Target, a TetR-family transcriptional regulator from Bacillus sp. M6-12 (possibly a single domain of it): MIIHHFIKVIETFKERGDLIDKPTPILLRMLLTFLYGYFSSRFVLITDNFVMDEEAELDEIVRFIMDGLRKPV

Starting design, a 94-residue minibinder: DDDDDELIIEIKKSLNFIKRFFIRLAEYIESPNSSEKKETLFPFIKYQVNEIDEVIDDDDVSVDEAIDYFNKSILTALYIIFYVYEIIADDDNQ

This is the structural model for those sequences.
Amino acid sequence: MIIHHFIKVIETFKERGDLIDKPTPILLRMLLTFLYGYFSSRFVLITDNFVMDEEAELDEIVRFIMDGLRKPV
Amino acid sequence: DDDDDELIIEIKKSLNFIKRFFIRLAEYIESPNSSEKKETLFPFIKYQVNEIDEVIDDDDVSVDEAIDYFNKSILTALYIIFYVYEIIADDDNQ
Repeated sequence: MIIHHFIKVIETFKERGDLIDKPTPILLRMLLTFLYGYFSSRFVLITDNFVMDEEAELDEIVRFIMDGLRKPV
Repeated sequence: DDDDDELIIEIKKSLNFIKRFFIRLAEYIESPNSSEKKETLFPFIKYQVNEIDEVIDDDDVSVDEAIDYFNKSILTALYIIFYVYEIIADDDNQ
């Protein structure tokens, strides 16, 4: 199962101290929910155009994912 | 029907945004070091970008097919995110 693969990946990063120390199922669900919810919002629940600059939006989303989950202290 | 056509258009806009997200993840890696993981990741992203472009350019795609490609692209995004994490972790150890 592809989901079990990501569970093992997350646990590996947590063991190395590369991800924040939260329960693995919560981290995976948070990440999948964020990705799916964010990208689907354009056609599932909210079809209106965002006013935001798309390049600035991409920068914020990438930073949220890359900086928000990494480097547990 | 007309609602289906509008939904397909919006899904294609979202796929175009996901494509740009893949590219931005690759750009996030700023290390000058060459590595086997970078040599694997960048062609993989180019392949995935091309797959998305084929869906966007396909005027005959159905709603079900568009949704399936969207769901696949979310899982692909997750793969890329962790692959980038691994590249960054390797660079930090150097």

The site is a largely helical, hydrophobic surface of the target, including Phe6, Phe13, Leu31, Leu35, Phe39, Val62 and Met66, bordered by charged residues such as Arg16, Glu54, Glu55 and Arg70. The binder covers it with its first and third helices. All structures and outcomes here are computed, and none is measured in the laboratory.

## Trial 1: positions 74 and 82

With lysine in place of Ile74 and asparagine in place of Phe82, the binder ranks far worse. Originally, Ile74 rests on target Leu35, Tyr36 and Phe39, and Phe82 on target Phe6, Val9, Ile10, Phe13 and Leu31. The mutant cannot be placed on the target with confidence. Burying polar groups in these hydrophobic patches is probably costly, though either mutation could be responsible.

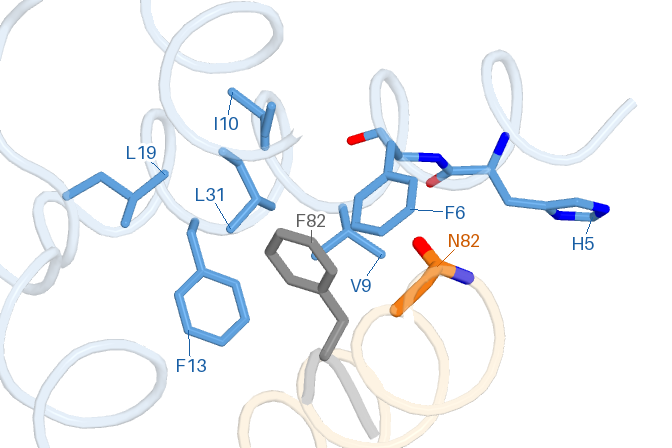
Asparagine (orange) in place of binder Phe82 (gray), with target residues in blue, including Phe6, Phe13 and Leu31. The close-ups each come from a single predicted structure, whose polar contacts are dashed; the text goes by what most predictions agree on, which may be fewer bonds.

## Trial 2: positions 11 and 21

Serine in place of Ile11, together with tryptophan in place of Phe21, leaves the ranking essentially unchanged. The serine gives up contact with target Phe43, while the tryptophan meets the same target residues as phenylalanine, including Leu35, Phe39, Leu58 and Val62. This patch appears to accept a larger ring without rewarding it. Neither mutation is kept.

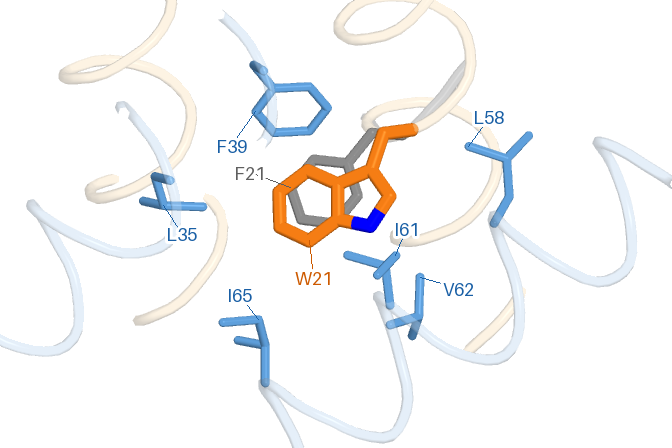
Tryptophan in place of binder Phe21, with target Leu35, Phe39, Leu58 and Val62.

## Trial 3: positions 10 and 78

Alanine in place of Glu10 and glutamine in place of Leu78 are together computed to be unfavorable. The alanine still touches target Phe43. Leu78 lies against target Phe6, Leu31 and Leu32, whereas glutamine retains only Leu31 and hydrogen-bonds to the backbone of target Leu28. Binder Phe82 also loses target Phe6 and Phe13. The new hydrogen bond seems a poor exchange for hydrophobic packing.

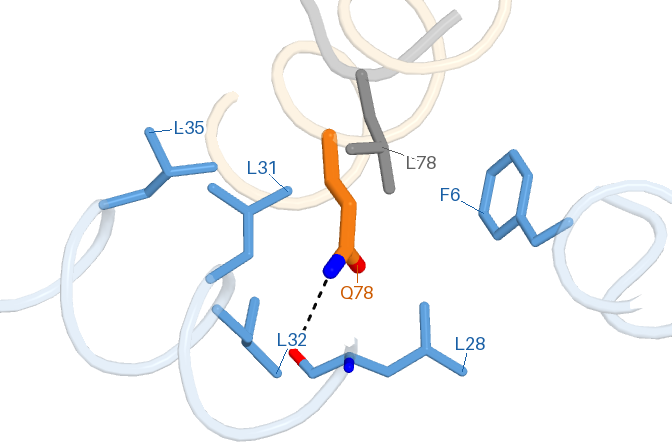
Glutamine in place of binder Leu78, with target Phe6, Leu28, Leu31 and Leu32.

## Trial 4: positions 10 and 85

The design with lysine in place of Glu10 and phenylalanine in place of Tyr85 ranks better. The lysine only grazes target Phe43. Without the hydroxyl, the ring at 85 loses its hydrogen bond to the backbone of target Ile65, but keeps target Phe13, Leu19, Met66 and Arg70 and adds Asp18 and Leu69. A closer nonpolar fit is plausible, although the mutations are not tested separately. Both enter the best design so far.

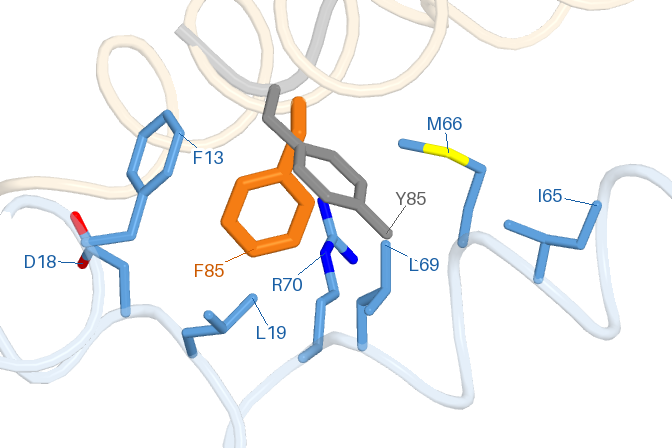
Phenylalanine in place of binder Tyr85, with target Phe13, Leu19, Met66 and Leu69.

## Trial 5: position 85

Lysine in place of Phe85 ranks worse. It still reaches target Phe13 and Met66, and hydrogen-bonds to the backbone of target Ile65 and Met66, but loses the ring's contacts with target Asp18, Leu19, Leu69 and Arg70. A slender, charged chain probably fills this pocket less well than a flat ring.

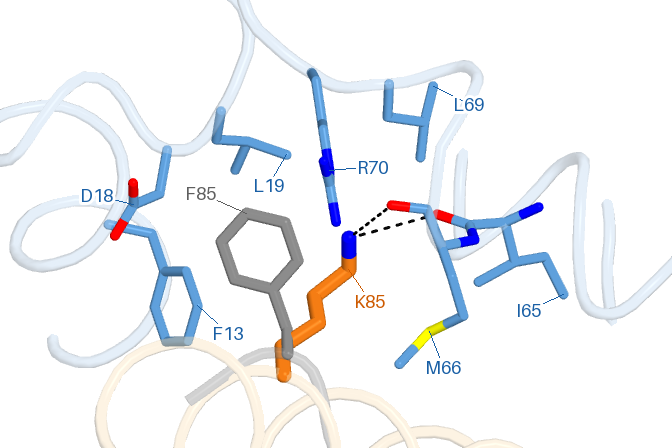
Lysine in place of binder Phe85, with target Phe13, Ile65 and Met66.

## Trial 6: position 86

Aspartate in place of Glu86 is computed to be favorable. Both side chains touch target Phe13, but aspartate also forms a salt bridge with target Arg16, which glutamate makes in the starting design and lacks after trial 4. The shorter chain may hold its carboxylate in a better position. Asp86 is carried forward.

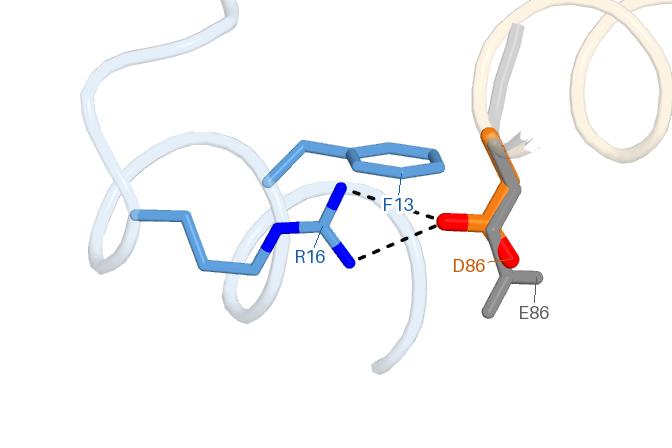
Aspartate in place of binder Glu86, with target Phe13 and Arg16.

## Trial 7: position 85

With asparagine in place of Phe85, the design ranks worse than the best design so far. All of the ring's packing disappears, leaving only a hydrogen bond to the backbone of target Asp18. The small amide presumably leaves the nonpolar surface around target Phe13, Leu19 and Leu69 uncovered.

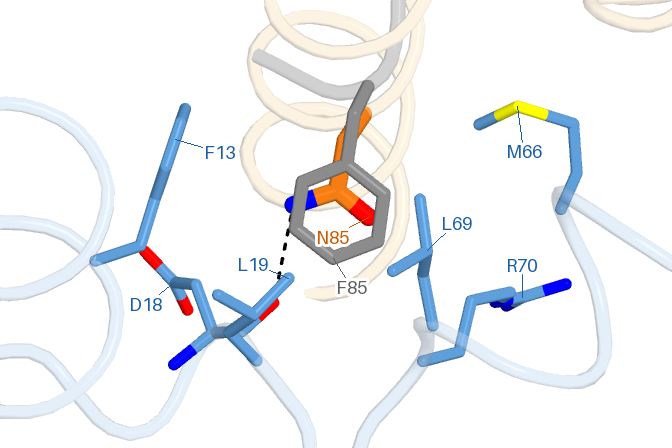
Asparagine in place of binder Phe85, with target Phe13, Asp18 and Leu19.

## Trial 8: position 13

Tryptophan in place of Lys13 is computed to be neutral and is not retained. The lysine lies against target Phe43, whereas tryptophan finds no lasting partner. Binder Leu7, Ile11 and Phe70 pick up contact with that same target ring, which may offset the loss.

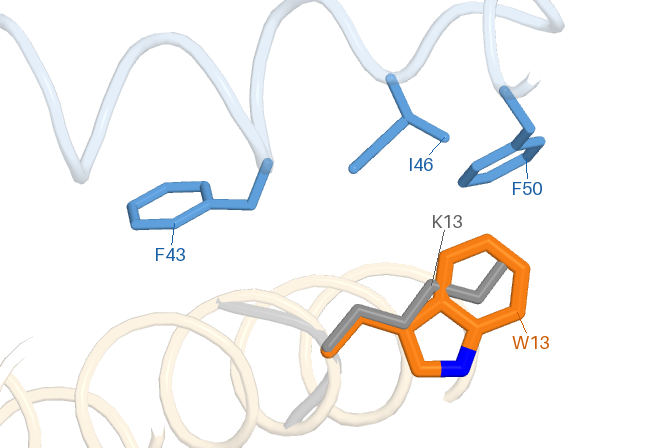
Tryptophan in place of binder Lys13, with target Phe43, Ile46 and Phe50.

## Trial 9: position 85

Valine in place of Phe85 is computed to be unfavorable. Of the target residues around the ring, valine reaches only Leu19. Hydrophobicity alone thus seems insufficient: a short, branched side chain does not span the pocket from target Phe13 to Met66.

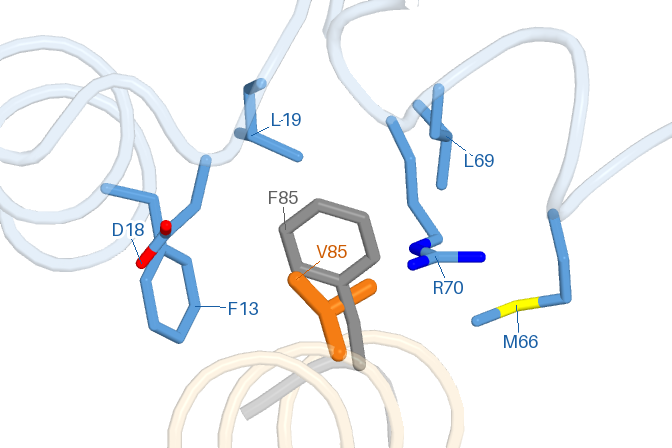
Valine in place of binder Phe85, with target Phe13, Leu19 and Met66.

## Trial 10: positions 28 and 70

Combining arginine in place of Tyr28 with glutamate in place of Phe70 makes the design rank worse. Tyr28 covers target Val62, Arg63 and Met66 and hydrogen-bonds to target Asp67. Arginine keeps Val62 and forms a salt bridge with Asp67, but brings its positive charge near target Arg70. Binder Phe70 lies on target Tyr36, Phe39 and Ser40, a patch the glutamate hardly reaches. Lost aromatic packing at either position, or the charge repulsion, could explain the result.

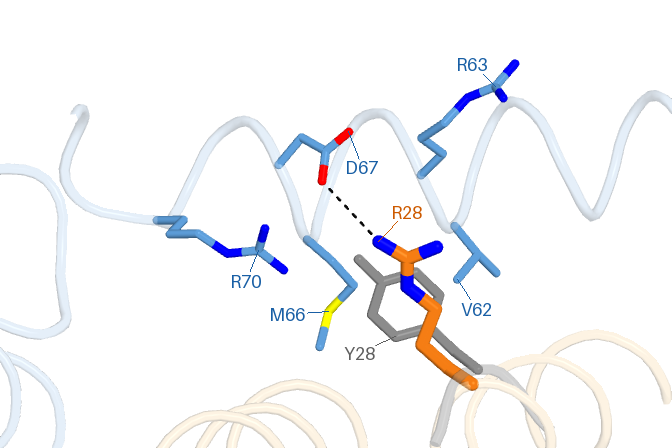
Arginine in place of binder Tyr28, with target Val62, Asp67 and Arg70.

## Trial 11: positions 17, 27 and 28

Threonine in place of Phe17, lysine in place of Glu27 and phenylalanine in place of Tyr28 together rank better. Threonine gives up the ring's contacts with target Tyr38 and Phe43, keeps target Phe39 and Leu58, and hydrogen-bonds to target Arg42 and Glu54. A small hydroxyl-bearing residue may suit this boundary between nonpolar and charged surface. Position 27 has no consistent target contact before or after. Phe28 retains the tyrosine's packing without its hydrogen bond to target Asp67. All three mutations join the best design so far, with their individual contributions unresolved.

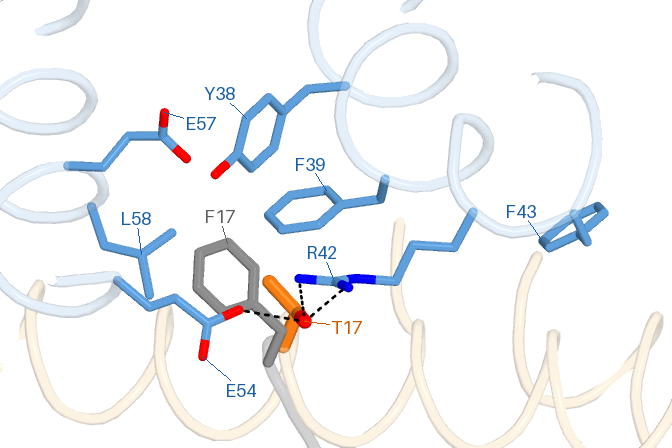
Threonine in place of binder Phe17, with target Phe39, Arg42, Glu54 and Leu58.

## Trial 12: positions 14 and 75

The ranking stays about level with glutamate in place of Ser14 and phenylalanine in place of Leu75. Leu75 touches only target Ile2, and the ring extends to target Ile3, Phe6 and Leu32. Glutamate, however, loses the serine's hydrogen bond to the backbone of target Phe39, and binder residues 7, 10, 11 and 14 all leave target Phe43. Gains and losses may cancel, and the pair is dropped.

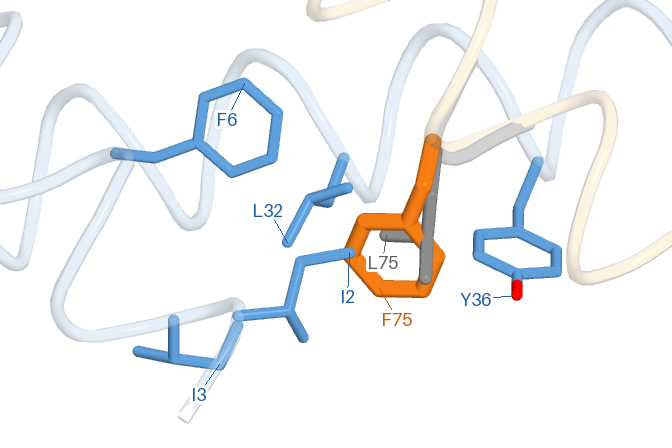
Phenylalanine in place of binder Leu75, with target Ile2, Ile3, Phe6 and Leu32.

## Trial 13: positions 21 and 93

Leucine in place of Phe21 and lysine in place of Asn93 have little net computed effect. Leucine keeps target Phe39 and Leu58 but loses Val62. Asn93 only brushes target Asp18, while lysine forms a salt bridge with it and also approaches the like-charged target Arg16, so attraction and repulsion may balance. Neither mutation is adopted.

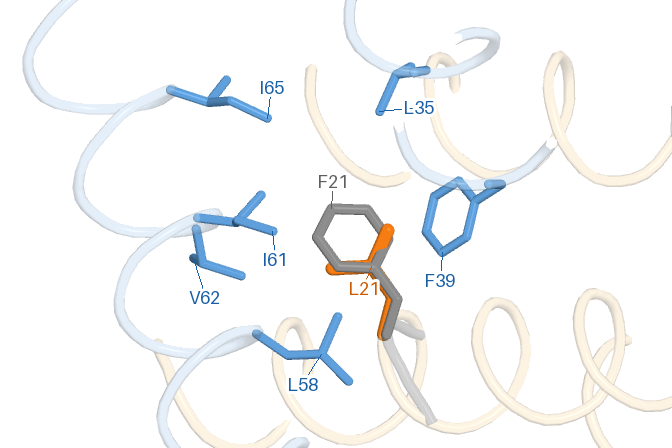
Leucine in place of binder Phe21, with target Phe39, Leu58 and Val62.

## Trial 14: position 7

Isoleucine in place of Leu7 ranks about the same. Leucine touches target Phe43 and isoleucine makes no persistent contact, which suggests that this peripheral interaction contributes little. Leu7 stays.

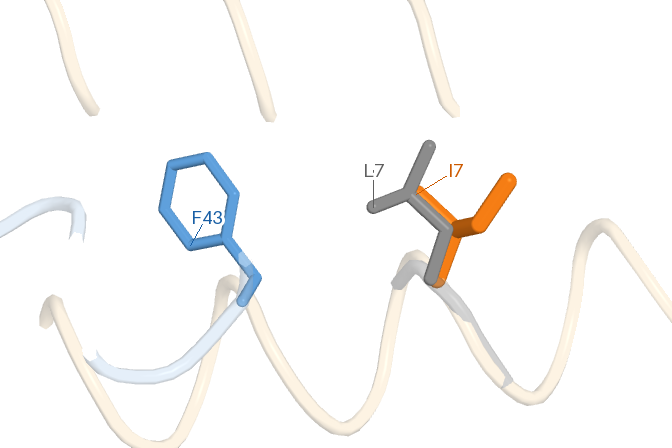
Isoleucine in place of binder Leu7, with target Phe43.

## Trial 15: positions 85 and 92

Leucine in place of both Phe85 and Asp92 is computed to be unfavorable. Leu85 holds on to only target Phe13 and Arg70, and Leu92 loses the aspartate's salt bridge with target Arg70 without finding another partner. The thinner packing resembles that of the other nonaromatic residues at 85, but the missing charge pair may also matter.

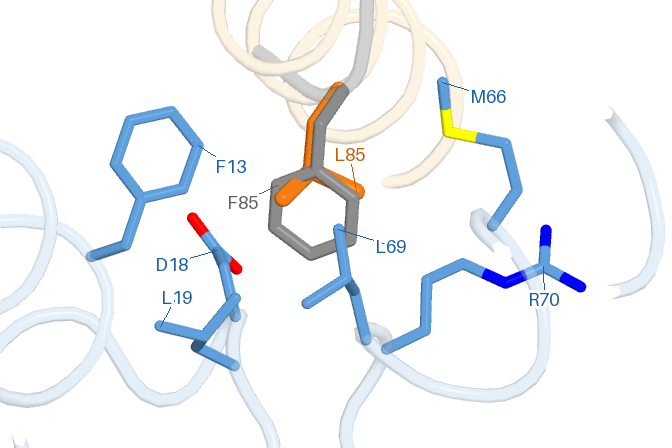
Leucine in place of binder Phe85, with target Phe13, Met66 and Arg70.

## Trial 16: positions 11 and 28

With leucine in place of Ile11 and tyrosine in place of Phe28, the ranking scarcely moves. Leucine loses contact with target Phe43. Tyrosine keeps target Val62 and Met66, though not Arg63. Either ring therefore seems acceptable at 28, which hints that removing the hydroxyl is not the main source of the gain in trial 11. The best design so far is unchanged.

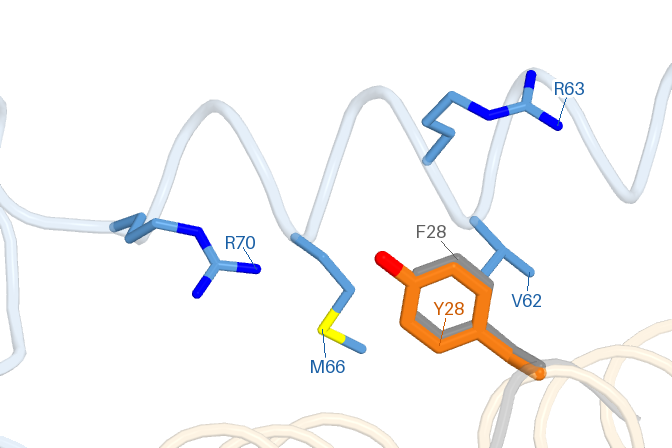
Tyrosine in place of binder Phe28, with target Val62, Arg63 and Met66.

## Trial 17: positions 25, 78 and 85

The design carrying asparagine in place of Leu25, alanine in place of Leu78 and tyrosine in place of Phe85 ranks far worse. Asparagine nearly loses the leucine's contact with target Val62, and alanine keeps target Phe6 and Leu31 but no longer reaches Leu32 or Leu35. Tyrosine hydrogen-bonds to the backbone of target Asp18 while losing target Leu19 and Leu69. Hydrophobic packing thins at all three positions, so the drop cannot be assigned to any one.

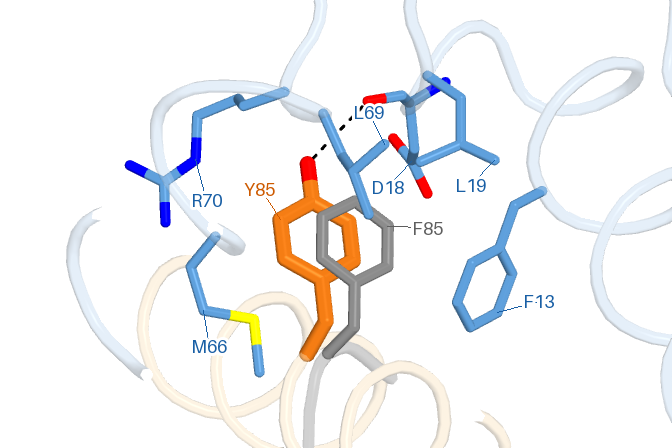
Tyrosine in place of binder Phe85, with target Phe13, Asp18, Leu19 and Leu69.

## Trial 18: position 20

Phenylalanine in place of Arg20 is computed to be roughly neutral and is not kept. The arginine's salt bridges with target Glu54 and Glu55 vanish, and the ring only skims target Leu58. Binder Phe21 regains target Leu35, but the contacts do not clearly explain why losing the charge pairs costs so little.

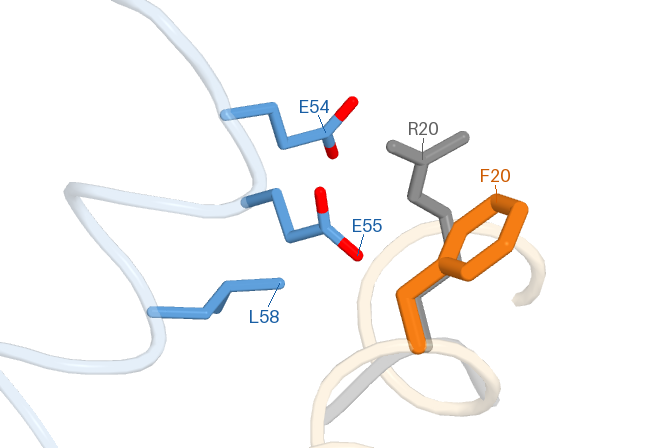
Phenylalanine in place of binder Arg20, with target Glu54, Glu55 and Leu58.

## Best design and target preferences

The best design overall comes from trial 11 and ranks far better than the start, with a confidently predicted interface. It carries Lys10, Thr17, Lys27, Phe28, Phe85 and Asp86.

Final sequence: DDDDDELIIKIKKSLNTIKRFFIRLAKFIESPNSSEKKETLFPFIKYQVNEIDEVIDDDDVSVDEAIDYFNKSILTALYIIFYVFDIIADDDNQ

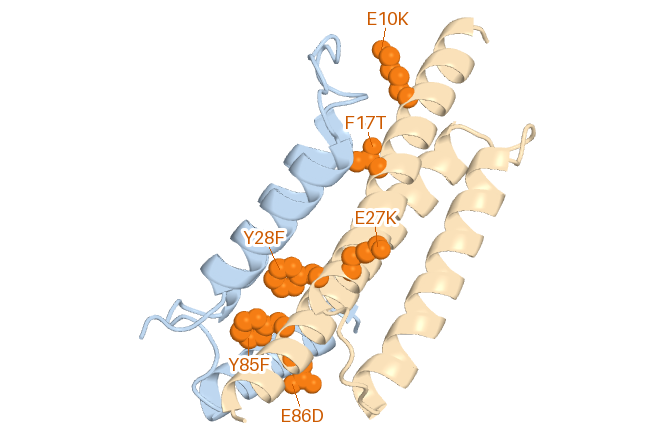
The whole final complex, with the target pale blue, the binder pale orange and side chains that differ from the start as orange spheres.

The predictions favor a hydrophobic face on the binder's third helix. The clearest preference is for phenylalanine at 85, among target Phe13, Leu19, Met66 and Leu69. Binder Phe70, Ile74, Leu78 and Phe82 extend that face, although they are mutated only in combination. On the first helix, position 21 tolerates several large nonpolar side chains, and 28 accepts phenylalanine or tyrosine over target Val62 and Met66.

At the edges, the predictions favor aspartate at binder position 86, facing target Arg16, and are compatible with threonine at 17, between target Arg42 and Glu54. Binder positions 7, 11, 13 and 20 appear permissive. What they disfavor is shrinking the hydrophobic face or putting polar and charged residues into it, even when a new hydrogen bond forms in return.